Engineer: The target is damage-inducible protein CinA from Gammaproteobacteria.

Target sequence: MPITSAMGAQVATLAALLQARRATLATAESCTGGWVAKALTDRPGSSAWFMGGIVCYSNQAKQDLLGVPAAMLAEHGAVSEPVVQVLAAEARRRLGASLAVSISGIAGPGGGSADKPVGLVWFGWDDVSGSSTESRVFEGGREAVREQSVRHALAGCIARAESMAQCADY

Starting minibinder: SEKVVIEHEGLTLTIEISDDGKRLIAKIENDPGGQIIMIMTVEDEEELEEALELMRDMFENLAEDINRS

This is the structural model for those sequences.
Amino acid sequence: MPITSAMGAQVATLAALLQARRATLATAESCTGGWVAKALTDRPGSSAWFMGGIVCYSNQAKQDLLGVPAAMLAEHGAVSEPVVQVLAAEARRRLGASLAVSISGIAGPGGGSADKPVGLVWFGWDDVSGSSTESRVFEGGREAVREQSVRHALAGCIARAESMAQCADY
Amino acid sequence: SEKVVIEHEGLTLTIEISDDGKRLIAKIENDPGGQIIMIMTVEDEEELEEALELMRDMFENLAEDINRS
């Protein structure tokens, strides 16, 4: 799980934003396998704002660790908007964070379908103001899809942290 | 279940591994009640070894941070 200079810069930006807001971060990862958490903890000082992470590959792990309803997985599949919304919300609640990010996707080489091609990745973010989700279809092999997913998850965390109220004196 | 214990910078990481070898819970000791820093699921022994390396690396970084504060 290489930490590129681009990821390092993203984490530096995110750390500054979170600390200025006295905010904290948790992660829920599936296809990225803990790579987001690795990038976060490689930065010195992360113990001040990183609350922890959960890696849940199987549908059973998503249910057991993060409370995803079995009916939701049956209806929408694990790589879907409602599932990543629950993953982010439950990671935030269970780890006691201000912001959480979730990632669920099809990194390949197999596992795709006509409706959900290889490279499809859903993202969720949850914070005090509510939740948001995005999807992307990334190009490249398994490692490339995973790396792009890490960078997109971090970019989304930065955008959400920028929108949080700063702890300003007034 | 099995337990792996790693010490770094005066702090202790305990990794609890489920009986089937597919779930790992990493917890830093030396806090009241300890602090869970990572829960991972893995599908085979190769992934288990990779997860243990990841948890050790994350722990060593966090332990150095905690000791400096």

Analyst: All structures and outcomes here are computed predictions, with no experimental measurement behind them.

Engineer: The first trial is L54Y. This leucine on the binder's helix rests against target G34 and K38. What does tyrosine do?

Analyst: The design ranks lower, and no reliable binding pose emerges. The aromatic ring may be too bulky to lie so close to the target's backbone. Leucine stays.

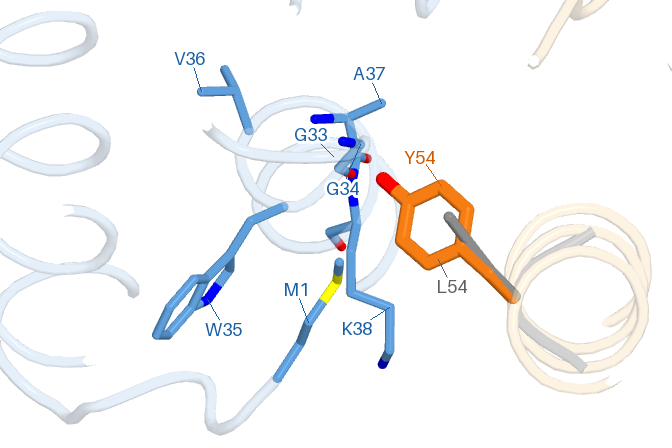
L54Y near target G34 and K38, with the old side chain gray, the new one orange and target residues blue. Here and below, any dashes link polar atoms that lie close in one sampled model; the text goes by what most predictions agree on, which may be fewer bonds.

Engineer: Next is T41D, on the binder's fourth strand. The threonine pairs its backbone with target V55, hydrogen-bonds to the backbone of V55 and Y57, and touches A61.

Analyst: The modelled interface improves, making this the running best. The aspartate contacts target S58 and the pose shifts: binder I37 gains backbone pairing with target V55, while binder I39 loses its pairing with G53. Aspartate may suit this polar loop, though the gain could also come from the repositioned strand.

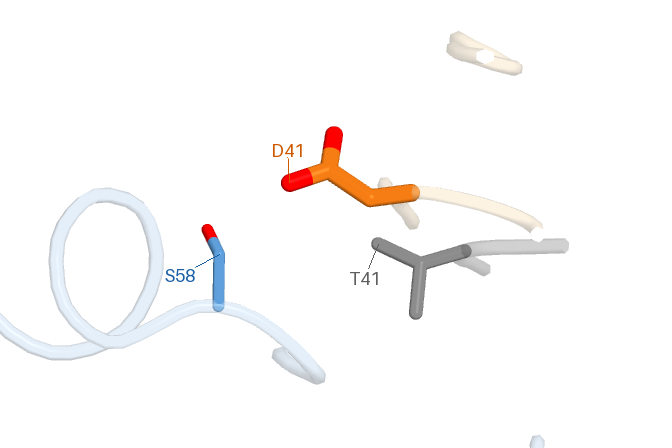
T41D beside target S58.

Engineer: On that strand, binder I39 still pairs with target V55 and leans on L65. How does I39F fare?

Analyst: It is a far poorer predicted binder and cannot be placed with confidence. There is probably too little room for a ring where the strands meet.

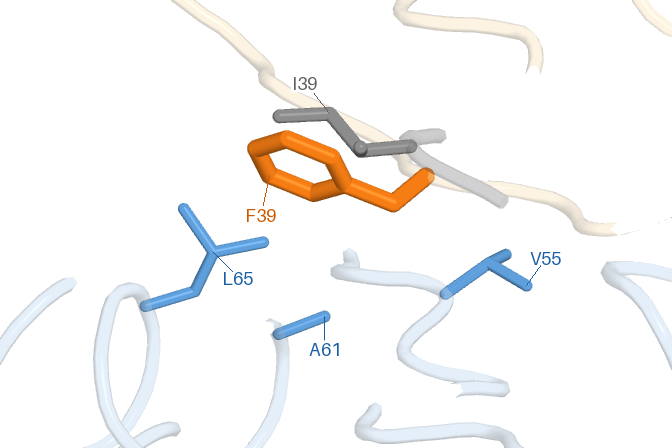
I39F with target V55, A61 and L65.

Engineer: And I39A, replacing the same isoleucine next to target V55 and L65?

Analyst: That ranks higher and is carried forward. Alanine keeps both contacts and restores backbone pairing with target G53, while binder D41 now pairs with V55. A smaller side chain seems to let the strands settle together.

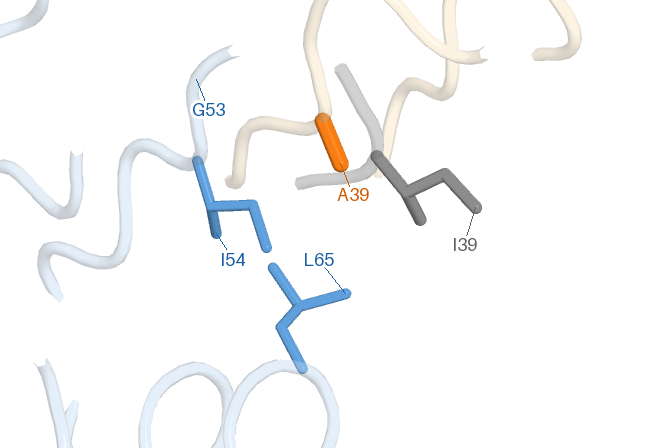
I39A with target G53, I54 and L65.

Engineer: What about M58F with L62N? On the binder's helix, M58 touches target A37, T41 and F50, and L62 touches target T41 and S47.

Analyst: The modelled interface deteriorates sharply, leaving no dependable pose. A rigid ring could crowd the target's helix, and asparagine gives up nonpolar surface, but the effects cannot be separated.

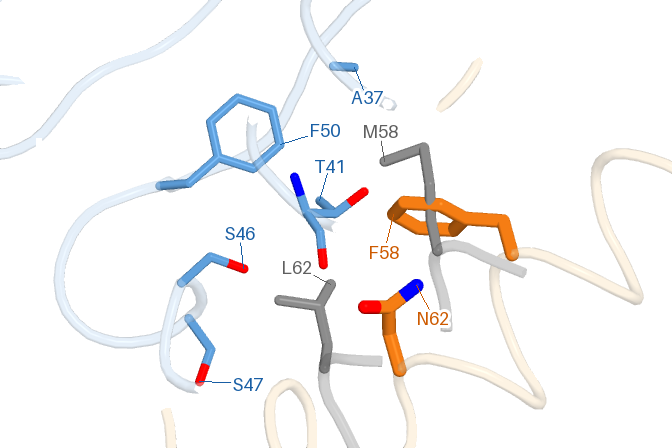
M58F and L62N with target A37, T41, S47 and F50.

Engineer: Now D41Y with L62T. Binder D41 pairs with target V55, hydrogen-bonds to Y57 and S58, and contacts C56 and A61. Binder L62 lies against target T41 and S47.

Analyst: This ranks far lower, with no convincing placement. Tyrosine probably cannot reproduce aspartate's close hydrogen bonds, and threonine may fall short of the surface leucine covers. Either could be responsible.

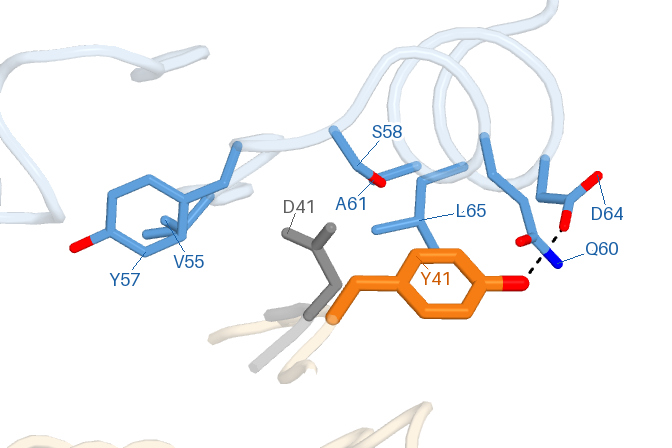
D41Y near target V55, Y57, S58 and A61.

Engineer: D41L with D65E replaces that aspartate by the target's S58 loop, and another on the helix. Binder D65 touches target P44, G45 and S47 and hydrogen-bonds to the backbone of G45, S46 and S47.

Analyst: The result is a much poorer predicted binder whose pose is uncertain. Leucine's side chain cannot form hydrogen bonds, and glutamate carries its charge farther out, so either polar site may be disrupted.

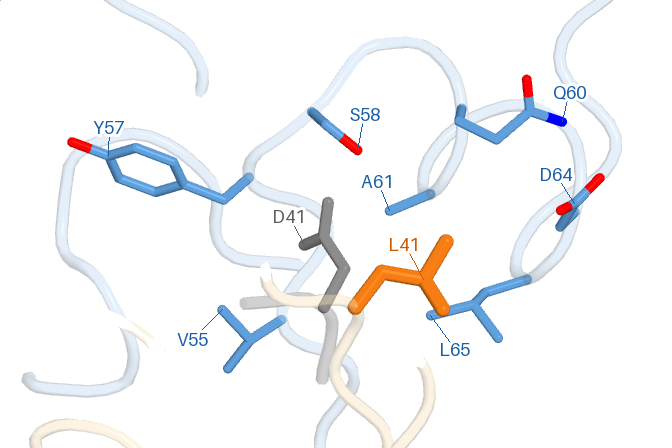
D41L near target V55, Y57, S58 and A61.

Engineer: What happens with D65N and I66T? Binder D65 holds the target backbone from G45 to S47, while I66 only grazes S47.

Analyst: The modelled interface deteriorates badly. N65 touches target P44 but loses the hydrogen bonds, and T66 just brushes G45 and S47. A carboxylate probably suits the backbone NH groups at the start of the target's short helix better than a neutral amide does, although I66T may contribute.

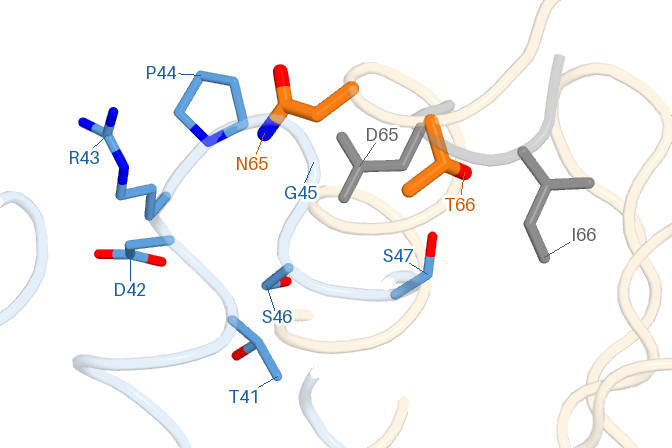
D65N and I66T with target P44, G45, S46 and S47.

Engineer: In the running best, binder L54 rests on target K38. What does L54T do?

Analyst: It ranks much lower and yields no trustworthy pose. Threonine is shorter and more polar, so it may cover the lysine's hydrocarbon stem poorly.

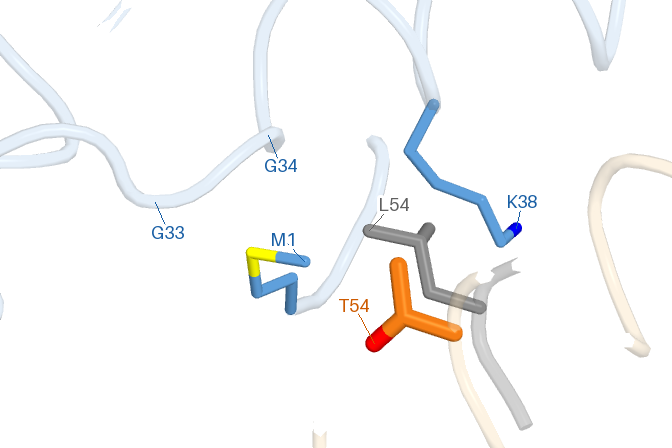
L54T with target M1, G33, G34 and K38.

Engineer: Then comes M58H with D65T. Binder M58 sits against target A37, T41 and F50, and D65 bonds to the target backbone from G45 to S47.

Analyst: Predicted binding is far poorer, and the binder's position is unresolved. Histidine brings polarity to a largely nonpolar patch, while threonine lacks aspartate's charge and reach. Both are plausible causes.

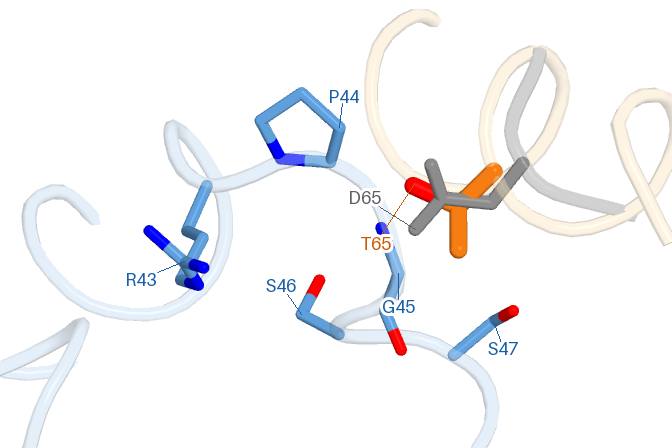
D65T beside target P44, G45, S46 and S47.

Engineer: How about I37M with L62F? Binder I37 pairs its backbone with target G53, and L62 contacts target T41 and S47.

Analyst: The pair ranks far lower. M37 keeps the backbone pairing, but F62 retains only S47, and binder N61 stops packing against target T41. The ring may disturb how the helix sits, though methionine cannot be cleared of a role.

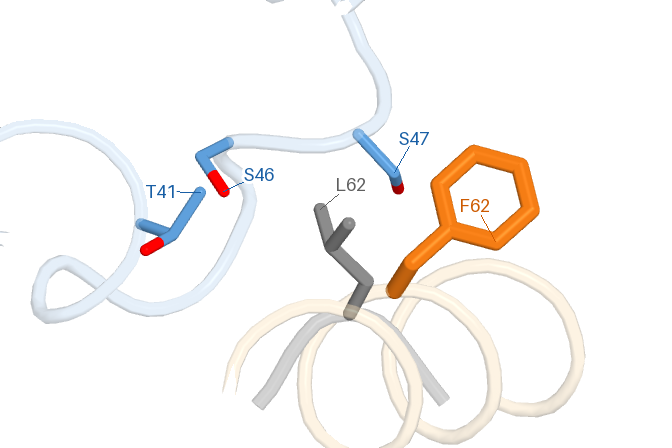
L62F with target T41, S46 and S47.

Engineer: And I37L alone, at that strand position paired with target G53?

Analyst: This is a better predicted binder and becomes the running best. The pairing persists, binder L62 gains contact with target S46, and binder N61 loses its packing against target T41. These contacts do not clearly explain the gain.

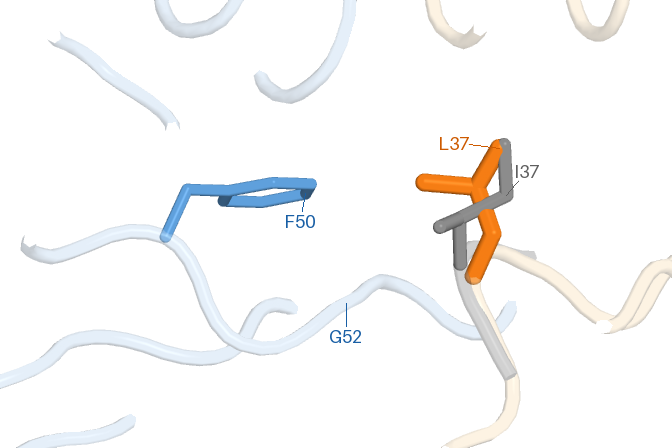
I37L near target F50 and G52.

Engineer: L54F returns to the binder leucine that lies on target K38. What follows?

Analyst: The modelled interface deteriorates markedly. Phenylalanine reaches target G34 as well as K38, but binder M58 loses target F50, and binder N61 loses its hydrogen bonds to target T41 and D42. Fitting the ring seems to cost contacts farther along the helix.

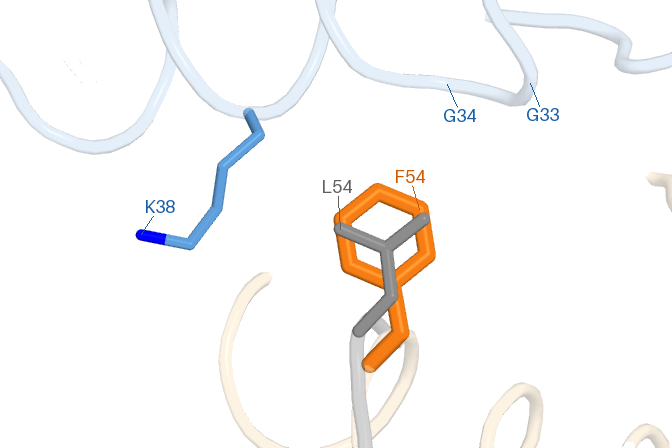
L54F with target G33, G34 and K38.

Engineer: Next is L37E with M58R. Binder L37 pairs with target G53, and M58 covers target A37, T41 and F50.

Analyst: It ranks far below the running best, without a credible pose. Both changes put charges in place of nonpolar side chains, which may be costly to bury, and arginine could also be repelled by target K38.

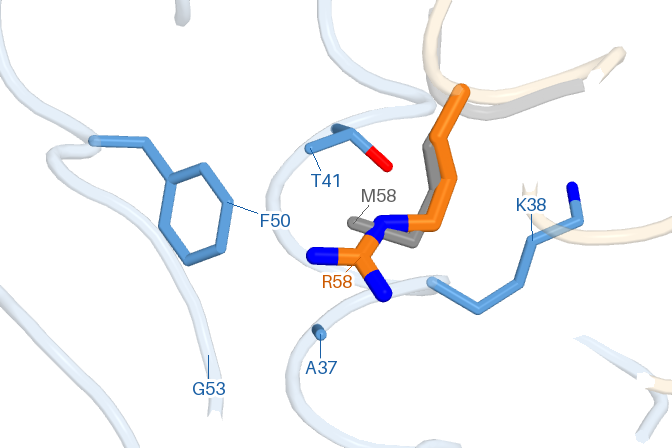
M58R among target A37, K38, T41 and F50.

Engineer: What of D65Y with I66S? Binder D65 hydrogen-bonds to target G45, S46 and S47, and I66 makes only a glancing contact with S47.

Analyst: That makes a much poorer predicted binder. Tyrosine lies against target P44 and G45 without the hydrogen bonds, and serine has no consistent contact. Losing the carboxylate is again a likely cause, though it is not isolated.

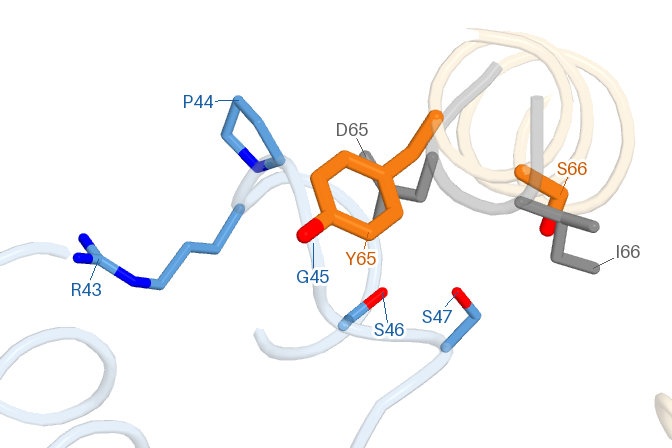
D65Y and I66S with target P44, G45, S46 and S47.

Engineer: Now R23T with M58I. R23, on the binder's third strand, touches target A61 and L65 and forms a salt bridge with D64. Binder M58 contacts target A37, T41 and F50.

Analyst: The modelled interface improves, and both changes are kept. T23 only skims target L65, giving up the salt bridge. I58 holds target A37 and T41 and trades F50 for K38, while binder D65 gains a hydrogen bond to target S47 and loses contact with P44. Compact, nonpolar isoleucine may seat the helix better, but neither change can take the credit alone.

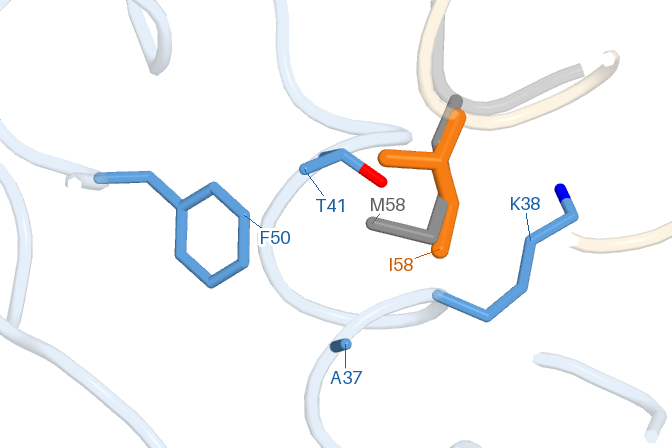
M58I with target A37, K38, T41 and F50.

Engineer: Which design is best overall?

Analyst: The one carrying R23T, I37L, I39A, T41D and M58I. It ranks far higher than the start, and its interface is predicted with confidence.

Final sequence: SEKVVIEHEGLTLTIEISDDGKTLIAKIENDPGGQILMAMDVEDEEELEEALELMRDIFENLAEDINRS

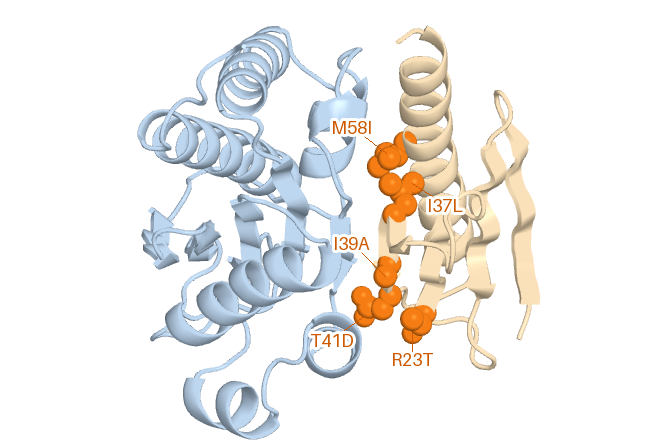
The whole final complex, with the target pale blue, the binder pale orange and the side chains that differ from the start as orange spheres.

Engineer: So what does this target want from a binder?

Analyst: The predictions favor a strand that pairs with the target's backbone at G53 and V55. Along that binder strand, they prefer leucine to isoleucine at 37, a small alanine at 39, and an aspartate at 41 that hydrogen-bonds to the target loop at Y57 and S58. Binder I36 and M40 add nonpolar contact with target L95 and V55, respectively, though neither is varied.

On the binder's helix, they favor medium-sized aliphatic side chains: leucine at 54 against target G34 and K38, isoleucine at 58 against target A37, K38 and T41, and leucine at 62 against target T41, S46 and S47. Polar contacts complete that face, with binder N61 hydrogen-bonding to target D42 and binder D65 to the target backbone from G45 to S47.

The clearest things to avoid on the binder are aromatic rings at 39 or 54 and threonine at 54, since each ranks lower as a lone change. Paired changes argue, less directly, against rings or polar groups at 58 and 62, and against replacing the aspartates at 41 and 65. At 65, even the close relatives asparagine and glutamate appear only in much poorer predicted binders.